Nanobody design against the divalent-cation tolerance protein CutA

Target, CutA from Cyanobacteriota: MTNFGVVYVTASSQAEAEMIADALVRDGLAACVSLFPIQSVYIWQQEICRESEWQLLVKTRQEQYPAIEAKVKILHSYTTPEIIFLPIVTGCPTYLEWMHTQTASSQP

Starting nanobody (residues numbered sequentially): QVQLVESGGGLVQPGGRLRLSCAASGFTFDLDTAQWYRQSPGTERELVAAISLETGITDYGDSVKGRFTISRDNAKTTVYLEMNSLKPEDTATYYCSAKDDYTRYWGRGTQVTVSS

Co-folded model of the target and the binder:
């Protein structure tokens, strides 16, 4: 039961993922953003679609979530981007302290 | 059911200024964000500037920070892009975009050419 977590954000391309990640770190909203390519499978117009996308894992504090959501929404190309918060139940104390330090100068 | 129309593009010399406008019509009440994108031939479309129509927060692409400003009118039906200190690499078709929770709308684009 920590006040830290990871925000999942899916982006349409590497360039978009990098732009969003840079903005979140630069604004002190995230301590770190991990990026990696993914394949997504979903139904669109009654057909199975497969898309290459990019997953962002945004490591942050829970109180930063509203500001992260607002920033992602203005930057994201998707109409309805994936933006969900997953709480960190527990973690290495020194790592969690680092996450706090990296995001402490930002105000929600 | 929302239409976006860009205007204000044209030919300008390096170091010059332009102001782009994007007028929205139709069911605009639910629009919550707006953006300017640009694209040169043979390149990917690039986000230039973004604004929340609800809160007014903004962000910019790295290549235009400090030179471009996105804004909106009080009625939130027109979005502007003030472009200062224009460079040849800013030459592109500029597209306005806006979205609500379900739909993203695009304008047809306006050309900006920065050349001596």
């Amino acid at each position: 039961m920590t006040n830290f977590g990871v925000v999942y954000v899916t982006a349409s391309s590497q360039a978009e993922a990098e732009m969003i990640a840079d903005a979140l770190v630069r604004d002190g909203l995230a301590a770190c953003v991990s990026l990696f390519p993914i394949q997504s499978v979903y139904i669109w117009q009654q057909e199975i679609c497969r898309e290459s996308e990019w997953q962002l894992l945004v490591k942050t504090r829970q109180e930063q979530y509203p500001a992260i959501e607002a920033k992602v929404k203005i930057l994201h190309s998707y109409t309805t981007p994936e933006i969900i918060f997953l709480p960190i139940v527990t973690g290495c104390p020194t790592y969690l302290e680092w996450m706090h330090t990296q995001t402490a100068s930002s105000q929600p | 059911q929302v239409q976006l129309v860009e205007s204000g593009g044209g030919l300008v010399q390096p170091g010059g200024r332009l102001r782009l406008s994007c007028a929205a019509s139709g069911f605009t009440f639910d629009l919550d964000t707006a953006q300017w994108y640009r694209q040169s031939p043979g390149t990917e479309r690039e986000l230039v500037a973004a604004i929340s129509l609800e809160t007014g927060i903004t962000d910019y692409g790295d290549s235009v920070k400090g030179r471009f400003t996105i804004s909106r009118d009080n009625a939130k039906t027109t979005v502007y892009l003030e472009m200062n200190s224009l460079k040849p690499e800013d030459t592109a078709t500029y597209y306005c975009s806006a979205k609500d929770d379900y739909t993203r709308y695009w304008g047809r684009g306006t050309q900006v050419t920065v050349s001596s």

All structures and binding changes here were predicted by computer, and none was measured.

In round 1, the nanobody's Thr103Val variant was predicted to keep the affinity of the starting design, which remained the baseline. Both side chains at this CDR3 position only grazed target Thr79, so the threonine hydroxyl seemed to contribute little.

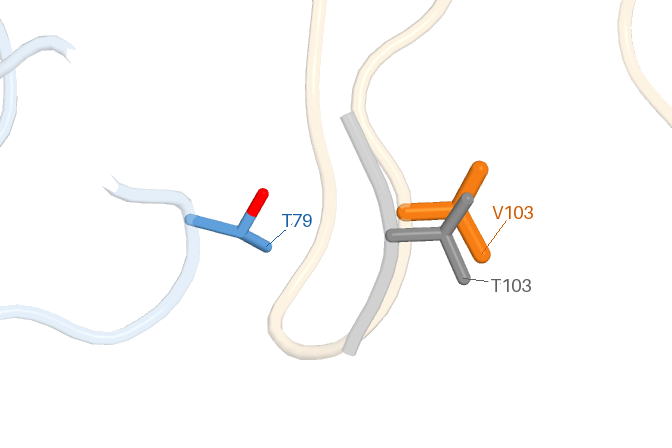
Thr103Val beside target Thr79, with the old side chain in gray, the new one in orange and target residues in blue. Here and below, any dashes link polar atoms that lie close in one sampled model; the description keeps to bonds found in a majority of the models.

Round 2 tried Ile57Leu in CDR2, which won on predicted binding and became the baseline. Like isoleucine, leucine rested against target Ala70 and Ile74, but branching farther from the backbone may have fitted that nonpolar helix surface better. The binder's Gln35 also gained a hydrogen bond to the backbone of target His76, while binder Lys99 traded backbone bonds with target Lys73 and Tyr78 for one with Thr79.

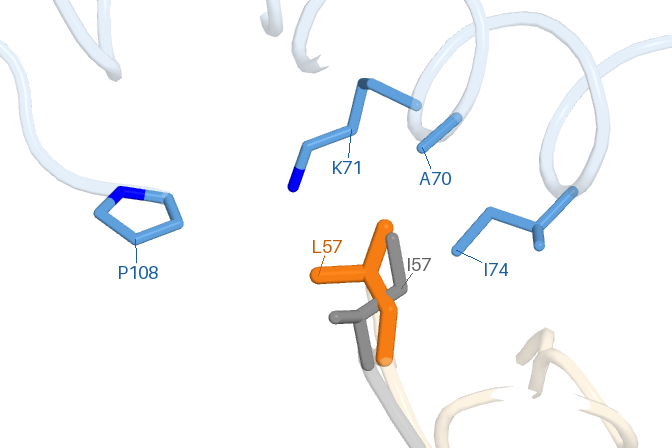
Ile57Leu with target Ala70, Lys71 and Ile74.

For Thr58Pro in round 3, predicted binding was lower. This CDR2 threonine had lightly touched target Lys71 and Ile74, whereas proline made no lasting contact. Its binder neighbours suffered too: Leu57 came off target Ala70 and Ile74, and Asp59 stopped packing against target Lys71. Proline's rigid ring probably distorted this stretch of backbone.

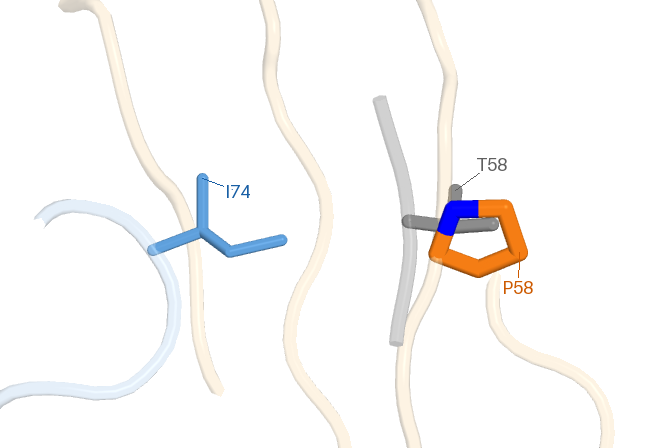
Thr58Pro with target Ile74.

The Glu54Asp variant of round 4 was expected to match the baseline's affinity and was not kept. Shortening this CDR2 acid removed a marginal contact with target Lys73, while binder Asp59 gained a salt bridge to target Arg26, with no clear net effect.

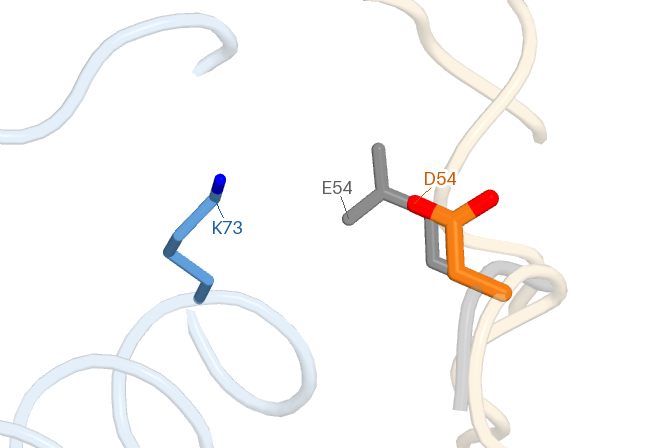
Glu54Asp with target Lys73.

Against the baseline, round 5's Asp101Tyr in CDR3 lost on computed binding. The backbone hydrogen bond to target Thr80 survived, but binder Gln35 lost its bond to target His76 and binder Lys99 switched backbone partners. The bulky ring may have unsettled the loop, though the contacts gave no firm explanation.

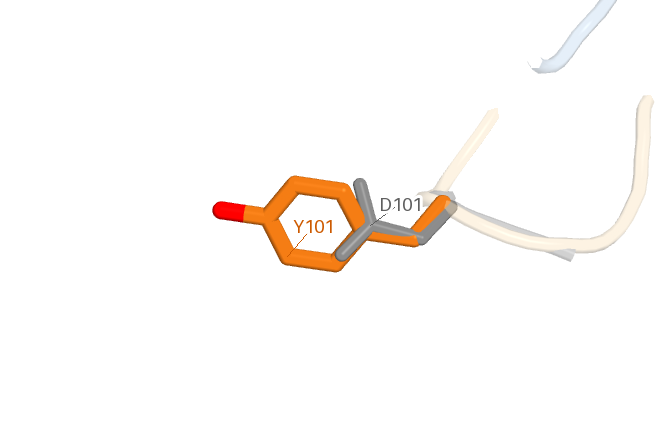
Asp101Tyr, with no target residue near enough to be drawn.

For Ser52Met in round 6, modelled binding was far lower, and the nanobody could not be placed reliably on the target. The small CDR2 serine had sat just at the edge of target Ile74, perhaps with too little room for a long methionine.

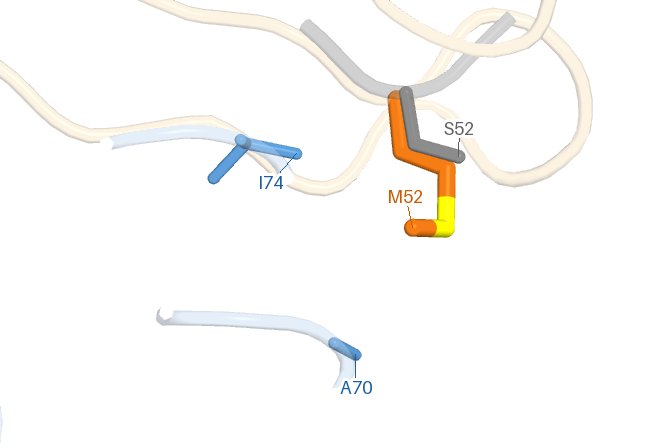
Ser52Met with target Ala70 and Ile74.

Round 7's Arg104Thr variant was predicted to hold roughly the baseline's affinity and was set aside. The CDR3 arginine had lain against target Ser77 and hydrogen bonded to the backbone of His76, Ser77 and Tyr78. Threonine bonded to target Thr79 instead, and binder Lys99 moved onto the backbone of target Lys73, His76 and Tyr78, possibly compensating.

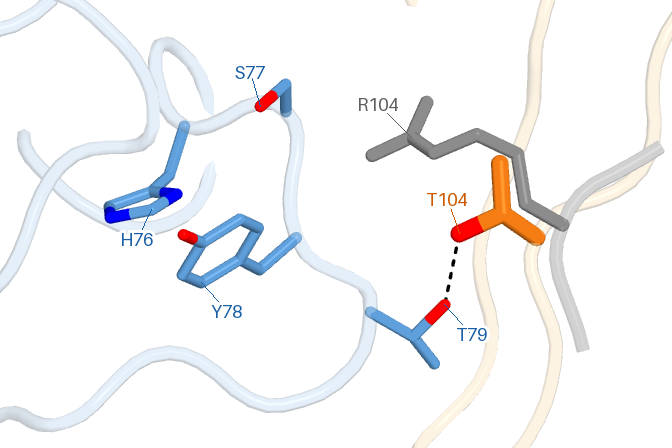
Arg104Thr with target His76, Ser77, Tyr78 and Thr79.

Round 8 combined Gln35His in CDR1, Asp59Trp in CDR2 and Arg104Leu in CDR3, and was predicted to lose to the baseline on binding. Histidine kept the backbone bond to target Ile74 but not His76. Tryptophan lay against target Met19 and Leu75 but gave up the salt bridge to Lys71, and leucine could not replace arginine's hydrogen bonds. Each mutation shed polar contacts, so none could be singled out.

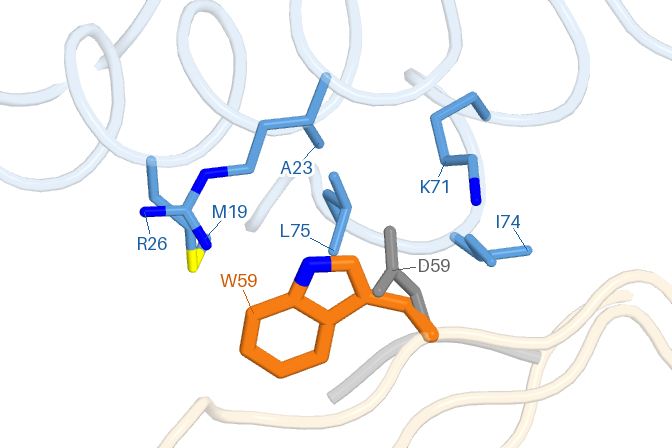
Asp59Trp with target Met19, Arg26, Lys71 and Leu75.

For round 9's CDR2 mutations, Ile51Leu, Ser52Asp and Asp59Tyr, computed binding was much lower, with no trustworthy complex to inspect. Binder positions 51 and 52 had only skimmed target Ile74, while Asp59 had paired with target Lys71. Losing that pairing, or putting a charge beside a nonpolar residue, could have contributed.

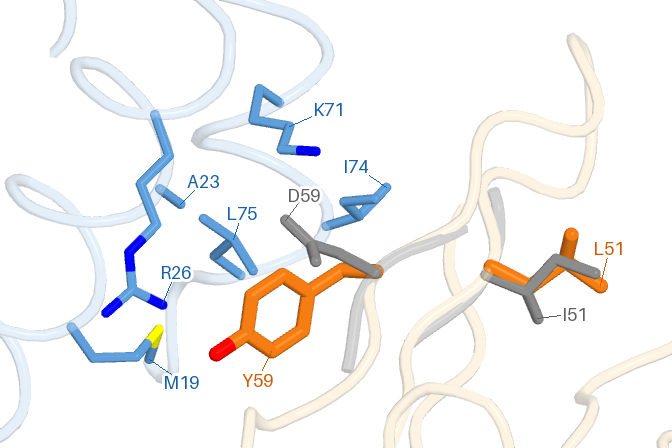
Asp59Tyr and Ile51Leu with target Met19, Lys71, Ile74 and Leu75.

In round 10, the Thr33Ile variant was predicted to gain affinity and became the baseline. Threonine at this CDR1 position had packed against target Ile74 alone, and isoleucine reached Lys73 as well. A larger, fully nonpolar side chain plausibly suited both Ile74 and the hydrocarbon stem of that lysine.

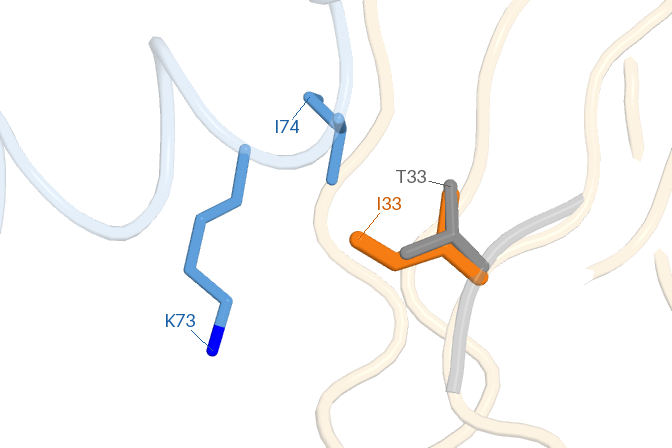
Thr33Ile with target Lys73 and Ile74.

Round 11's Arg104Asn was expected to lose to the baseline by a wide margin, and no dependable binding arrangement emerged. Asparagine may have been too short for arginine's bonds to the target's His76 to Tyr78 loop. However, the similarly short threonine had been tolerated earlier, so the size of the loss went unexplained.

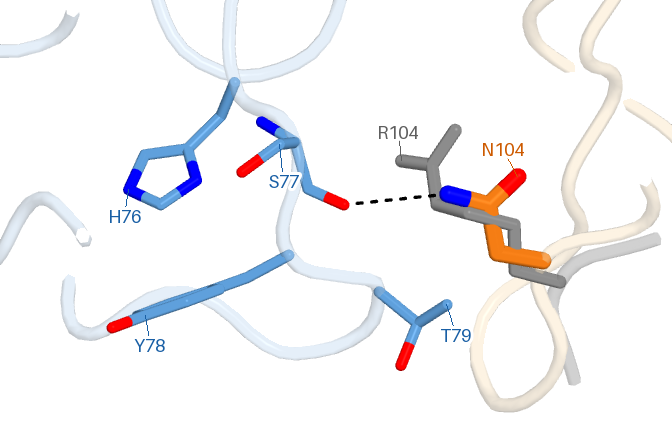
Arg104Asn with target His76, Ser77, Tyr78 and Thr79.

For Asp100Asn, Thr103Val and Arg104Lys in round 12, predicted binding was higher, and all three CDR3 mutations joined the baseline. Binder positions 100 and 103 still only brushed target Thr79. Lys104 retained just the backbone bond to target Ser77, while binder Lys99 gained bonds to the backbone of target Lys73, His76 and Tyr78. That Lys99 shift had also occurred without any improvement, so it could not explain the gain alone. Thr103Val had been neutral by itself, and the other two were never isolated.

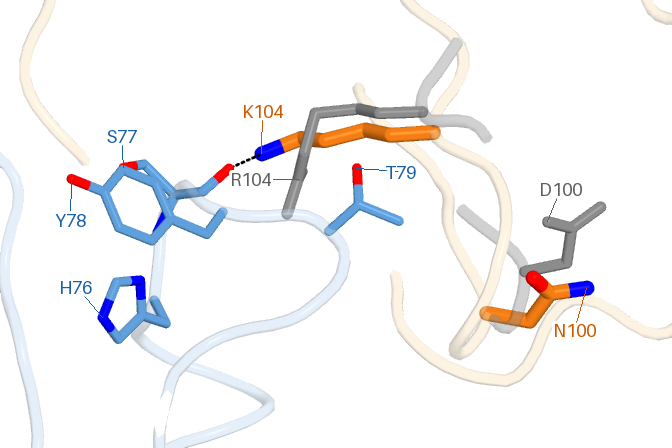
Arg104Lys and Asp100Asn with target His76, Ser77, Tyr78 and Thr79.

The round 13 variant, with Ile51Phe and Asp59Met in CDR2 and Tyr102Thr in CDR3, was expected to lose a great deal of affinity. Phenylalanine lost a faint contact with target Ile74, and position 102 stayed at the fringe of target Thr79. Methionine lay across target Lys71, Ile74 and Leu75 without a salt bridge, and binder Leu57 left target Ala70. The missing charge was a plausible but unproven cause.

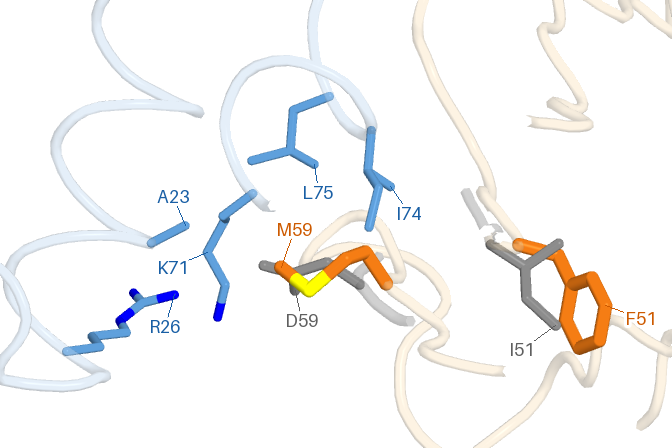
Asp59Met and Ile51Phe with target Lys71, Ile74 and Leu75.

Round 14 tested Asp59Leu alone, which fell far behind the baseline on modelled binding. Leucine made the same contacts as methionine, and binder Leu57 again left target Ala70. Adding contact with target Ile74 and removing a negative charge near target Asp27 apparently could not repay the lost salt bridge to Lys71. That reading fitted every replacement tried at position 59.

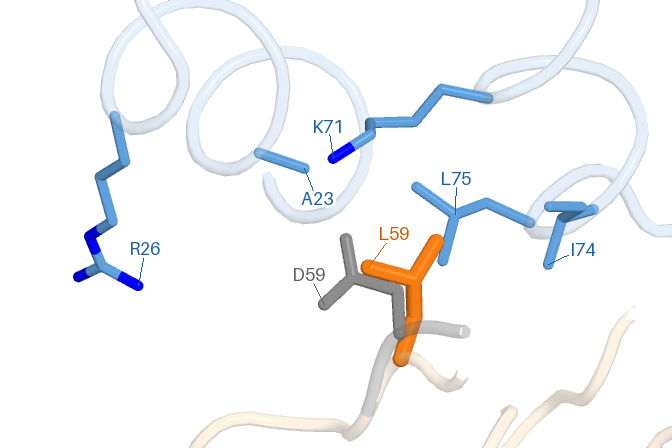
Asp59Leu with target Arg26, Lys71, Ile74 and Leu75.

For Ile33Met, Lys99Gly and Asp101Ser in round 15, modelled binding was drastically lower, and the nanobody's placement was uncertain. Glycine could not supply Lys99's hydrogen bonds, serine could not keep the salt bridge Asp101 now made with target Lys73, and methionine altered the side chain covering target Lys73 and Ile74. Their separate effects were unresolved.

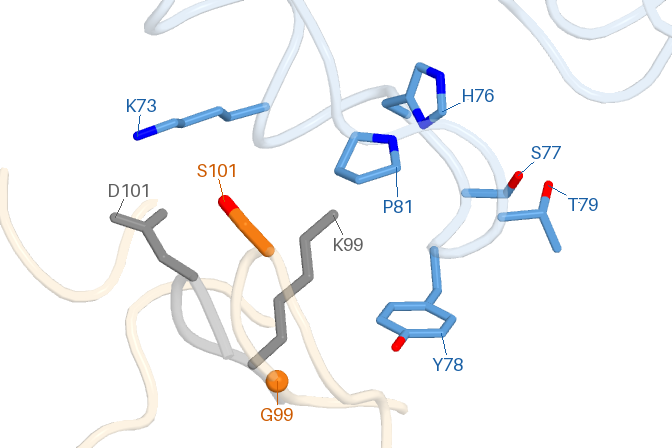
Lys99Gly and Asp101Ser with target Lys73, His76, Tyr78 and Thr79.

Round 16's Lys99Arg variant was predicted to suffer a large loss of affinity despite keeping the charge. Arginine still bonded to the backbone of target Lys73 and Tyr78 and added packing against Thr79, but lost His76. Lysine's compact ammonium group probably fitted among the carbonyls at the end of the target helix better than a broad, flat guanidinium.

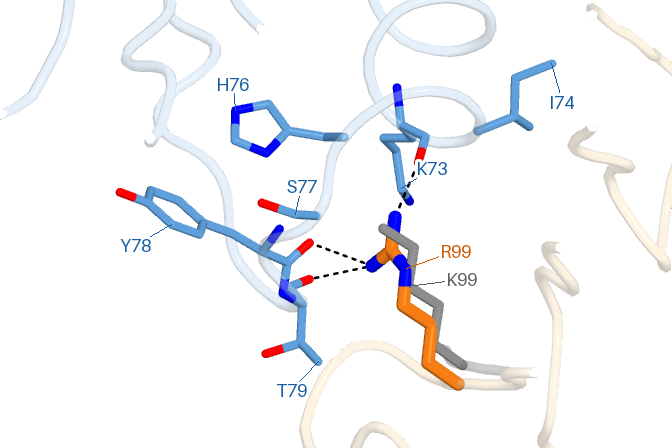
Lys99Arg with target Lys73, His76, Tyr78 and Thr79.

Against the baseline, round 17's Ser52Asp, Leu57Ile and Val103Tyr lost on predicted binding. Binder positions 52 and 103 stayed marginal, but Ile57 left target Ala70 and scarcely reached Ile74, and binder Asp59 no longer packed against target Lys71. This agreed with the earlier preference for leucine, although the other mutations may have contributed.

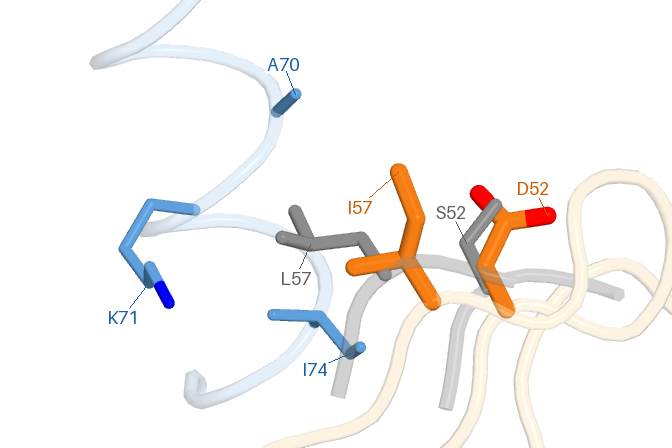
Leu57Ile and Ser52Asp with target Ala70, Lys71 and Ile74.

For Asp101Gly in round 18, predicted binding was steady, and the baseline stayed. Glycine gave up the salt bridge to target Lys73 but kept the backbone bond to Thr80, while binder Lys104 gained contact with target Thr79. This salt bridge therefore looked dispensable.

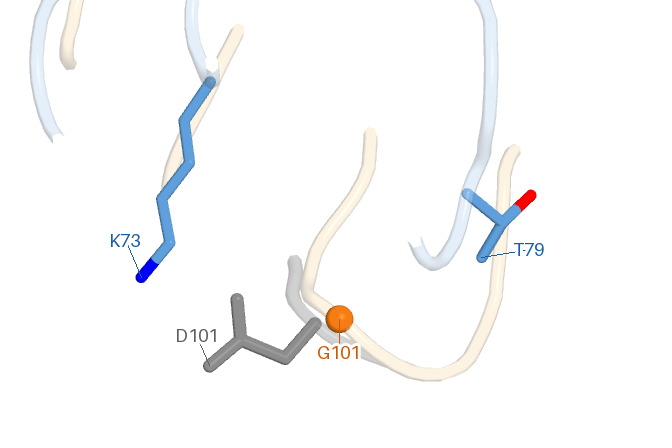
Asp101Gly with target Lys73 and Thr79.

The best design came from round 12 and carried Thr33Ile, Ile57Leu, Asp100Asn, Thr103Val and Arg104Lys. It was predicted to bind far better than the start, with moderate confidence in the modelled interface.

Final sequence: QVQLVESGGGLVQPGGRLRLSCAASGFTFDLDIAQWYRQSPGTERELVAAISLETGLTDYGDSVKGRFTISRDNAKTTVYLEMNSLKPEDTATYYCSAKNDYVKYWGRGTQVTVSS

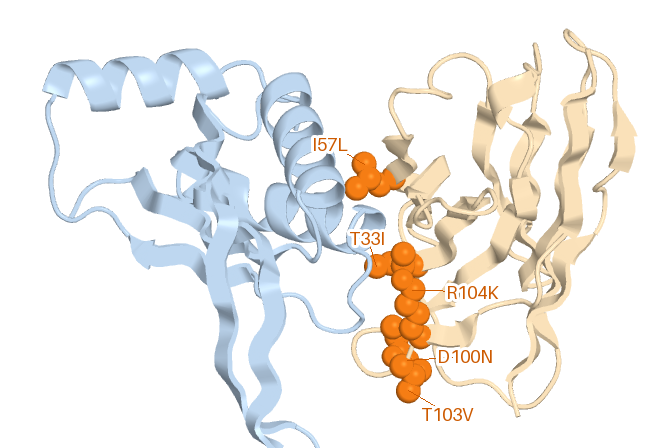
The final complex, with the target in pale blue, the binder in pale orange and side chains that differ from the start as orange spheres.

Overall, the predictions favored nonpolar cover for the target's Ala70, Lys73 and Ile74, best supplied by binder Ile33 and Leu57. The binder's Ala50 against target Ile74, Leu47 against Met19 and Leu75, and Asp62 paired with Arg26 were present but untested. Around that patch, the predictions favored specific polar partners: aspartate at binder position 59 for target Lys71, and lysine at 99 for the backbone of target Lys73, His76 and Tyr78, with binder Gln35 and Lys104 bonding to nearby target backbone. Glycine was tolerated at binder position 101, as were conservative changes at 54 and 103. The changes to avoid were nonpolar replacements at 59, arginine at 99, proline at 58, methionine at 52, tyrosine at 101 and asparagine at 104.